# Shaping a minibinder against adenosylcobinamide kinase

The target is adenosylcobinamide kinase from Salipaludibacillus.

Target sequence: MIVFISGGARSGKSRFAEAMTCDCYDESRRQGSGGKLIYVATARHTDLEMTERINRHRHERDEAWQTVEEPLDLLATVMTAGDGDVILIDCLTVWLNNRLFASNWNGENALLHELSEIMSQVDMKKLQLIFVSNDVNEGIPVDNELVTSYIATLERVHRFVVSQADHVYQVVAGIPIQWKGEGT

Starting binder: MTREEIEEKVKELMKALFKQYGLYEIDFEEALEFFLKQIKDKETYEEVVKALLIFIAELEAEQ

The two are predicted to dock like this:
Amino acid sequence: MIVFISGGARSGKSRFAEAMTCDCYDESRRQGSGGKLIYVATARHTDLEMTERINRHRHERDEAWQTVEEPLDLLATVMTAGDGDVILIDCLTVWLNNRLFASNWNGENALLHELSEIMSQVDMKKLQLIFVSNDVNEGIPVDNELVTSYIATLERVHRFVVSQADHVYQVVAGIPIQWKGEGT
Amino acid sequence: MTREEIEEKVKELMKALFKQYGLYEIDFEEALEFFLKQIKDKETYEEVVKALLIFIAELEAEQ
């Protein structure tokens, strides 16, 4: 199962995603799954504020969460996942930035192929994979080719993940709005 | 572009991105000061804009 959750700053998207991931894990456990509950942090922990935020998440969860720090190679992380694992990726936007500006960047098509391989692993291993990402705001008044290209790439990545997702949510002012997968 | 010109253009771009992503609870002048220190080794406007996009994404993800 694949879930995509987007929202703006202070939307509550991360809290909604964590709650949903916990609910998915609890349900899978009631059905006899031996899968783990995994939080994947894509931020590089480059400052103290980021480190404190991650630690706060761990304390608030009082769950069997296992934290993996993986800024670059999500495919390797998913390849090492066990059958029935429940995985939260926080977040796709930061991961894309880490990949786009890495010295070994091999283009958008190679990235989309890698995401396709991740989706294949979800199917083979019966994973539950939940993505959190930032809303791409329309009408950003930016006269800069690099920023425009970045937004276009992020939009294409989002469209691919949404096309593969079973459920799509947008969180607005703490309220989740389901755009895809209602009643499935 | 001179360093001063790069910093002025980046300041205006960062203001626009702060508004667009609703980063109103983050002190802009403190964030700008921190960001400019982080990019001291960047020489071109393109390199600085790339670093800014990463910085904004990390700030928004923390919200």

All structures here are modelled, and every effect on binding is a prediction rather than a measurement.

## The third helix and the binder's loops

Round 1 changes the binder's leucine 53 to alanine, and predicted target binding is diminished. Leu53, on the third helix, nestles against the target's Phe101, Val147 and Tyr150. With alanine, the binder cannot be placed reliably, which suggests that this hydrophobic patch needs more than a methyl group to cover it. The starting binder remains the best design so far.

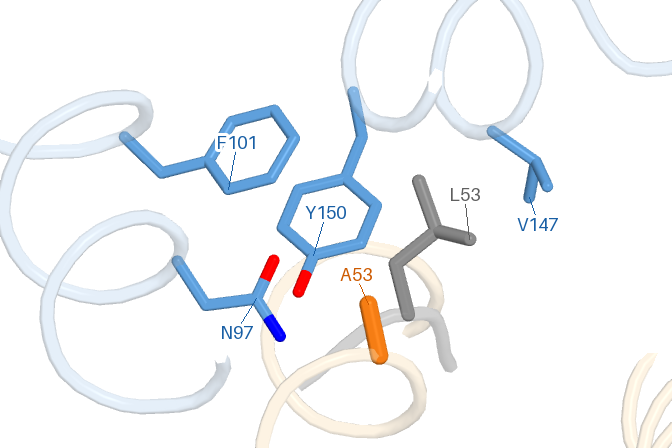
Leucine 53 to alanine near the target's Phe101, Val147 and Tyr150, with the old side chain gray, the new one orange and target residues blue. These views use one predicted model apiece and draw its polar contacts as dashes; the text counts only contacts that most of the models share.

With glutamate 25 changed to alanine in round 2, the binder is predicted to match the best design so far. Alanine still touches the target's Arg10 but gives up this loop position's salt bridge to it. Elsewhere, binder Tyr21 reaches target Asn134, and binder Gln20 loses its backbone hydrogen bond to target Asn137. The salt bridge seems dispensable, as exposed ones often are. Glu25 stays.

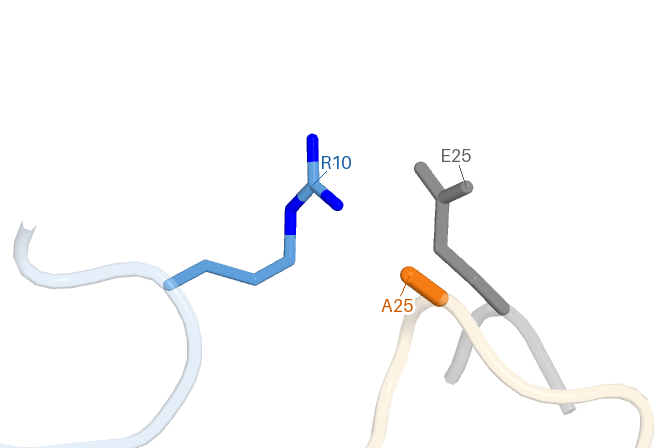
Glutamate 25 to alanine beside the target's Arg10.

Round 3 takes glutamate 62 to phenylalanine, and computed affinity is about unchanged. In the binder's tail, Glu62 rests on the target's Met50, close to the like charge of its Glu49. Phenylalanine removes that charge and meets the target's Ala43 and Ile54 instead. The trade brings no evident advantage and is not kept.

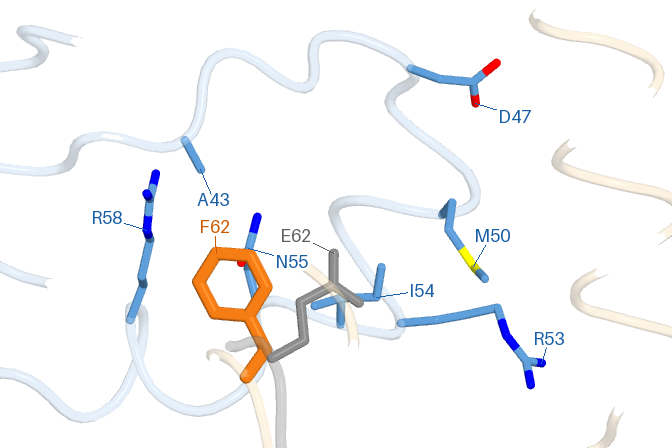
Glutamate 62 to phenylalanine among the target's Ala43, Met50 and Ile54.

After glutamate 60 goes to leucine and glutamine 63 to isoleucine in round 4, the binder is expected to hold on about as tightly as the best design so far. Leu60 still touches target Asn134 but loses glutamate's hydrogen bonds to that residue and to the Ala9 backbone. Ile63, like glutamine, lies against target Ala9 and Arg10. The binder also shifts, bringing its Leu13, Tyr21 and Phe34 into new contacts that may offset the loss. Neither substitution is kept.

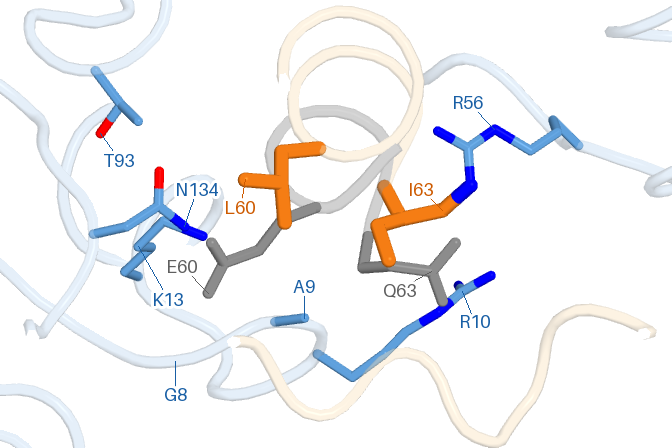
Glutamate 60 to leucine and glutamine 63 to isoleucine near the target's Ala9, Arg10 and Asn134.

In round 5, with tyrosine 45 changed to histidine and glutamate 46 to phenylalanine, predicted binding is diminished. The original third-helix residues only graze the target, Tyr45 at Asn144 and Glu46 at Leu146, yet the variant has no dependable modelled position. Such light contacts do not explain the loss, and neither substitution can be singled out. Both are dropped.

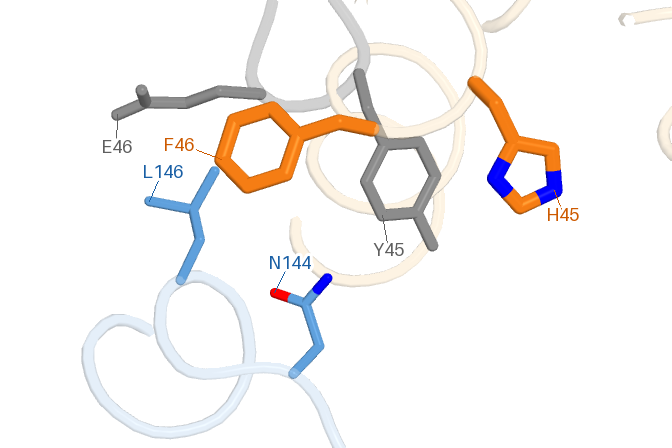
Tyrosine 45 to histidine and glutamate 46 to phenylalanine, overlaid on the earlier pose near the target's Asn144 and Leu146.

Round 6 pairs valine 49 to tryptophan with glutamate 62 to methionine, and predicted binding falls. Val49 sits against target Leu146 and Glu62 against target Met50, but the variant's placement is uncertain. Since position 62 has already tolerated a hydrophobic residue, crowding by tryptophan is the likelier cause, though it is not tested alone. The pair is discarded.

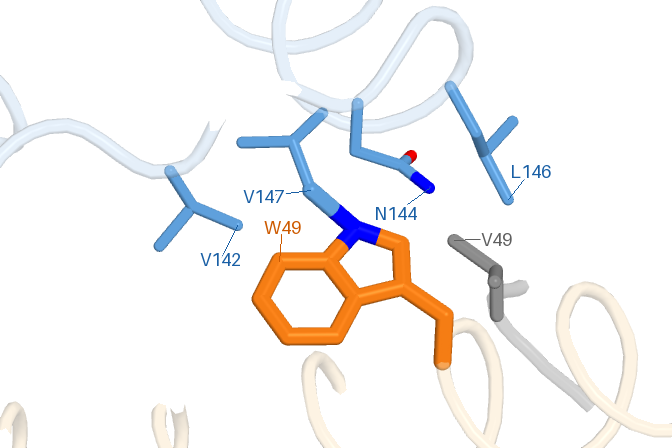
Valine 49 to tryptophan near the target's Val142, Asn144, Leu146 and Val147.

With leucine 53 changed to tyrosine and glutamate 60 to phenylalanine in round 7, the binder is predicted to underperform the best design so far. No reliable arrangement emerges. Tyrosine may fit poorly against the target's Phe101, Val147 and Tyr150, while phenylalanine cannot make glutamate's hydrogen bonds to target Ala9 and Asn134. Either ring could be responsible, and neither is kept.

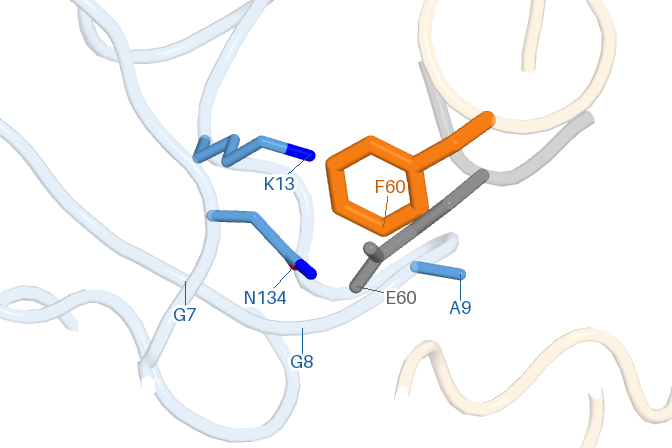
Glutamate 60 to phenylalanine near the target's Ala9, Lys13 and Asn134.

## The first helix and the hydrophobic patch

Round 8 takes glutamine 20 to leucine, and computed affinity decreases. Gln20, on the first helix, hydrogen-bonds through its backbone to target Asn137, whereas the leucine variant cannot be positioned with confidence. Leucine has the same backbone, so that contact alone does not explain the result. The neighboring target loop may prefer a side chain with a polar tip. Gln20 stays.

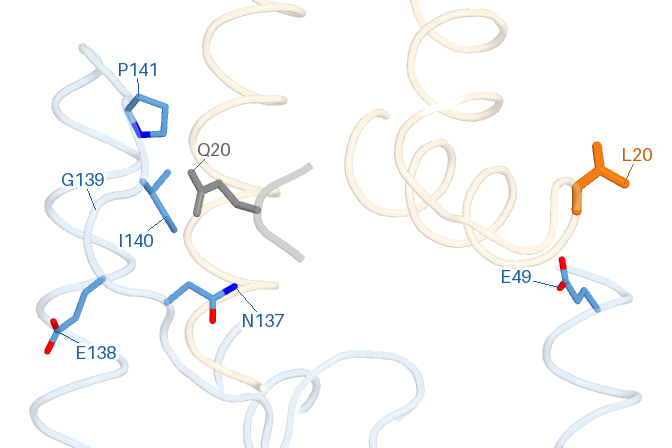
Glutamine 20 to leucine, overlaid on the earlier pose beside the target's Asn137, Gly139 and Ile140.

After leucine 13 goes to lysine and glutamate 25 to valine in round 9, the binder is expected to hold on more loosely. Leu13 lies against the target's Val142 and Val147, and Glu25 pairs with its Arg10. The variant's position is unresolved. Round 2 suggests that the salt bridge can be spared, so suspicion falls on placing a charge against the valines, although Val25 may contribute. Both substitutions are dropped.

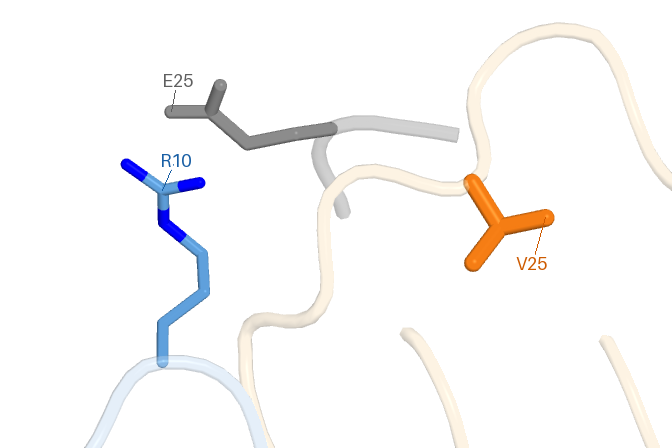
Glutamate 25 to valine, overlaid on the earlier pose beside the target's Arg10.

In round 10, with leucine 53 changed to glutamate, predicted binding is again diminished, and the placement is unreliable. Burying a carboxylate against the target's Phe101, Val147 and Tyr150 would mean shedding water with no countercharge in return. Taken with the alanine result, this suggests that the site needs both bulk and hydrophobicity. The starting binder is still the best design so far.

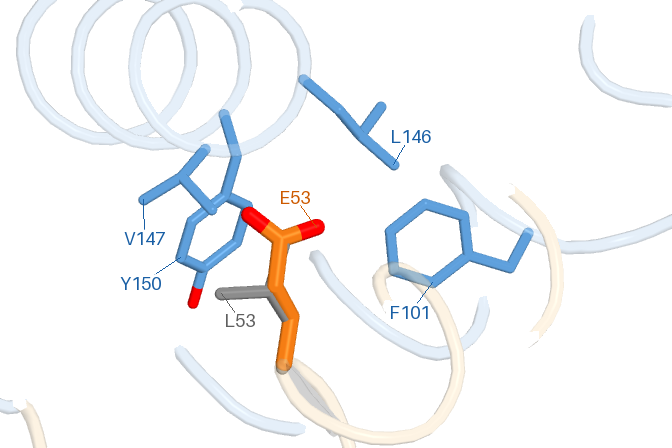
Leucine 53 to glutamate, overlaid on the earlier pose near the target's Phe101, Val147 and Tyr150.

## The C-terminus and the target's glycine-rich loop

Round 11 combines glutamate 60 to serine with glutamine 63 to glycine, and predicted binding is enhanced. Ser60 gives up glutamate's hydrogen bonds but still touches target Asn134, and its backbone now bonds to target Lys13. Where Gln63 leaned on target Ala9 and Arg10, Gly63 makes backbone-to-backbone hydrogen bonds with Gly12, Lys13 and Ser14.

Elsewhere, binder Leu13, Leu17 and Gln20 gain contacts with target Asn144, Val147 and Val136, respectively, while binder Glu25 loses its hold on Arg10. Smaller residues plausibly let the tail settle into the target's glycine-rich loop, which the larger pair in round 4 did not achieve. The credit belongs to the two substitutions together, and this becomes the best design so far.

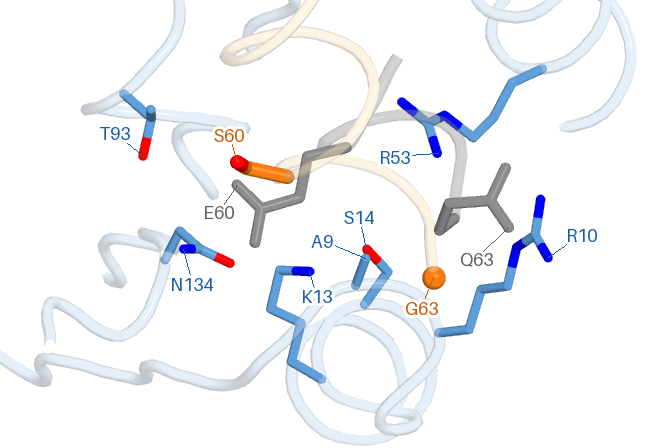
Glutamate 60 to serine and glutamine 63 to glycine near the target's Ala9, Arg10, Lys13, Ser14 and Asn134.

## The face around the target's Val136 and Asn144

With leucine 13 changed to valine in round 12, the binder is predicted to match the best design so far. Leu13 now touches the target's Asn144 and Val147, and the shorter valine meets Val142 instead. This position seems to accept either aliphatic residue without an exact fit. Leu13 stays.

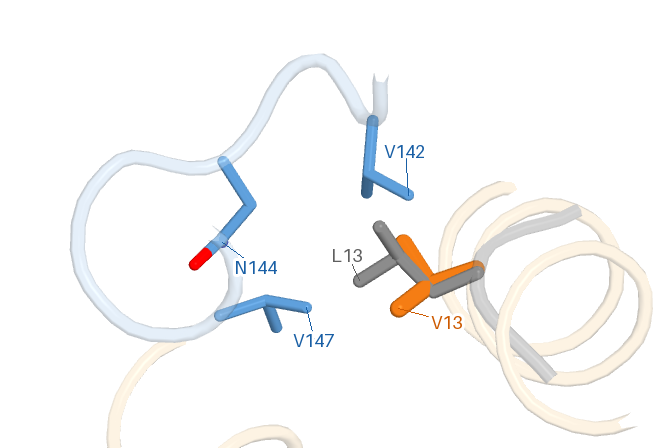
Leucine 13 to valine near the target's Val142, Asn144 and Val147.

Round 13 takes tyrosine 45 to glutamate, and computed affinity is about the same. Both residues merely brush target Asn144, while binder Ile54 picks up a contact with target Asn97. Indifference to such different side chains suggests that position 45 is peripheral. The substitution is not kept.

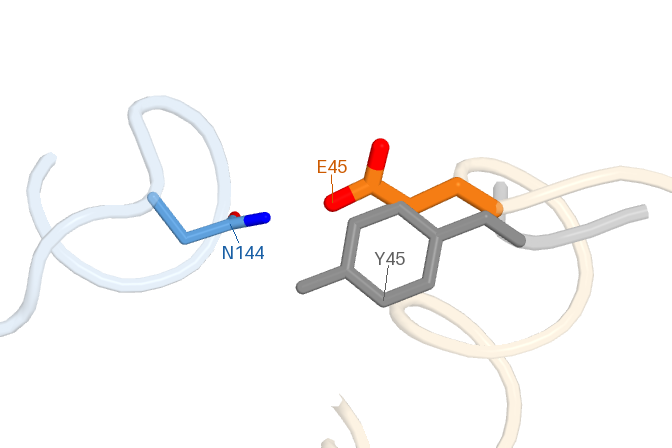
Tyrosine 45 to glutamate beside the target's Asn144.

After glutamine 20 goes to lysine in round 14, the binder is expected to hold on more tightly than the best design so far. Gln20 by now touches target Val136 and Ile151 and hydrogen-bonds to the backbones of Asn137 and Ile140. Lysine preserves all this and also lies against Asn137 and Ile140. Its long hydrocarbon stem probably adds packing while its tip still donates hydrogen bonds, something leucine's side chain cannot do. Lys20 is carried forward.

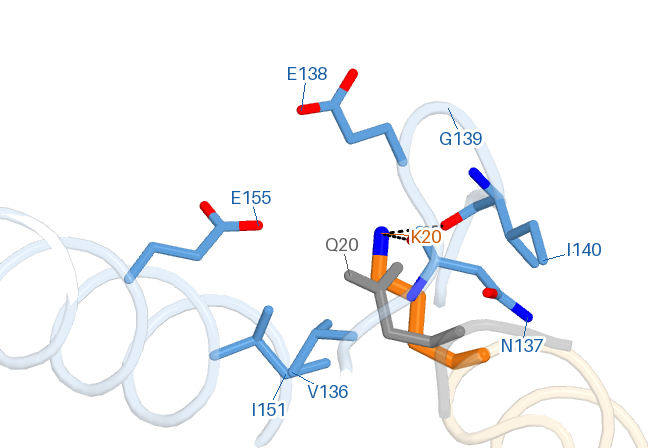
Glutamine 20 to lysine among the target's Val136, Asn137, Ile140 and Ile151.

In round 15, with tyrosine 21 changed to phenylalanine, predicted binding is greatly enhanced. Tyr21, on the first helix, touches target Val136, and phenylalanine extends the contact to Ile151 and Leu154. The residues differ only by a hydroxyl, which is costly to bury without a partner. Removing it probably lets the ring sit deeper among these hydrophobic side chains. Phe21 joins the best design so far.

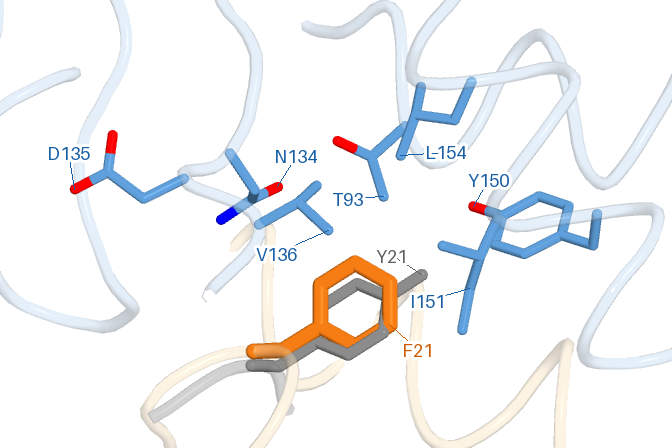
Tyrosine 21 to phenylalanine among the target's Val136, Ile151 and Leu154.

## The third helix along the target's Phe101 and Leu146

Round 16 changes the binder's isoleucine 54 to phenylalanine, and predicted binding is preserved. Ile54 rests on target Phe101, and the ring also reaches Asn97 and Asn98. These added neighbors are polar, which may be why more contact brings no gain. Ile54 stays.

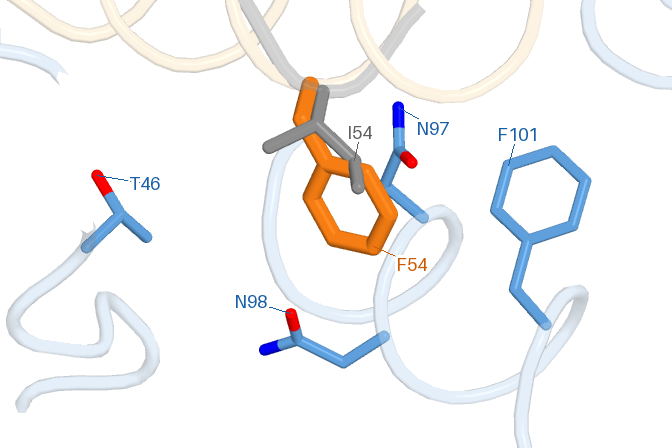
Isoleucine 54 to phenylalanine near the target's Asn97, Asn98 and Phe101.

With valine 49 changed to threonine in round 17, the binder is predicted to match the best design so far. Val49 now touches target Asn144. The similarly sized threonine hydrogen-bonds to it and contacts Leu146, and binder Tyr45 also bonds to Asn144. These new bonds may simply replace bonds to water. The substitution is not kept.

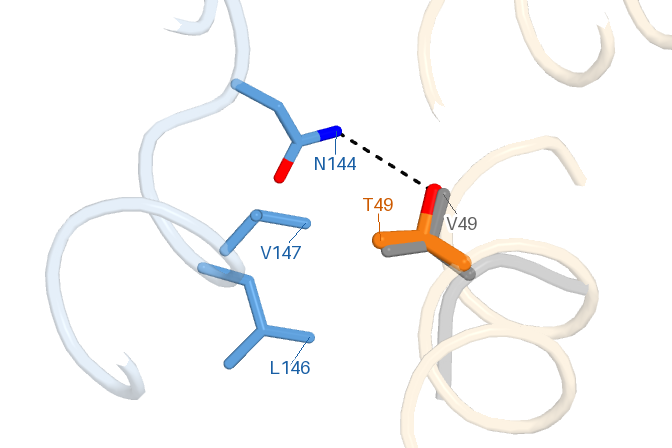
Valine 49 to threonine near the target's Asn144, Leu146 and Val147.

Round 18 takes the binder's isoleucine 54 to lysine, and computed affinity is again about level. Lysine gives up the contact with target Phe101 and only skims Asn97, while binder Glu62 comes near the like-charged target Glu49. Position 54 appears far more forgiving than position 53, and isoleucine is retained.

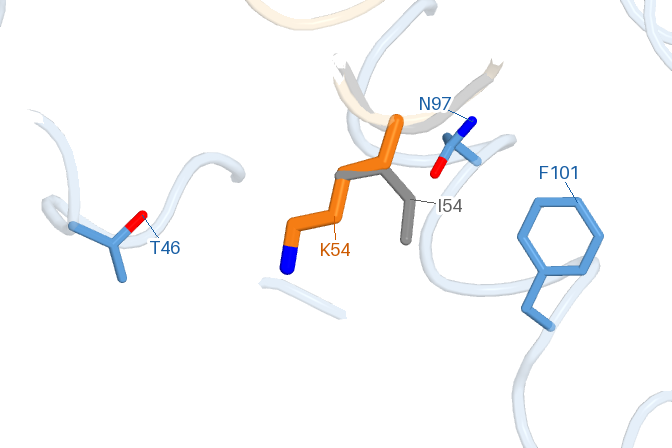
Isoleucine 54 to lysine near the target's Asn97 and Phe101.

## The whole interface

The best design overall comes from round 15 and carries Lys20, Phe21, Ser60 and Gly63. It is predicted to bind far better than the starting binder, with a confidently modelled interface.

Final binder: MTREEIEEKVKELMKALFKKFGLYEIDFEEALEFFLKQIKDKETYEEVVKALLIFIAELSAEG

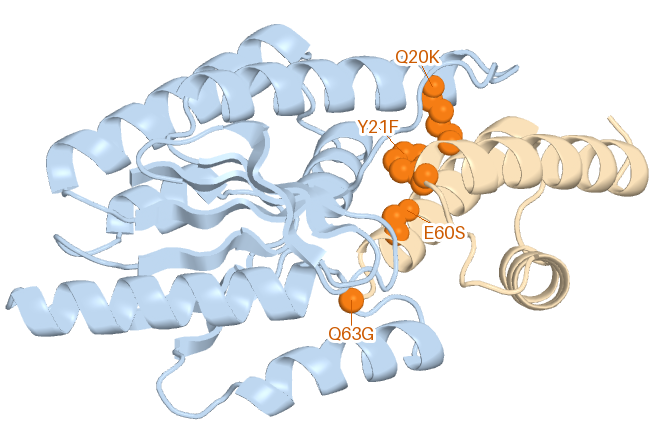
The final complex, with the target pale blue, the binder pale orange and the side chains that differ from the start as orange spheres.

The predictions favor two hydrophobic anchors on the binder: leucine at 53 against the target's Phe101, Leu146, Val147 and Tyr150, and phenylalanine at 21 against its Val136, Ile151 and Leu154. Binder positions 13 and 17 add aliphatic support near target Val147. Position 20 does best with a long, polar-tipped side chain that follows the target loop from Asn137 to Ile140.

At the binder's tail, the predictions favor serine at 60 together with glycine at 63, which bring the backbone into hydrogen bonds with the target's Gly12, Lys13 and Ser14. In the final model, binder Glu62 also forms a salt bridge with target Arg10. Binder positions 25, 45, 49, 54 and 62 each tolerate some change without a predicted gain.

The predictions argue against shrinking or charging position 53, against leucine at 20 and against a hydroxyl on the ring at 21. Lysine at 13, tryptophan at 49 and aromatic rings at 46, 53 or 60 also call for caution, though each was tried only alongside another substitution.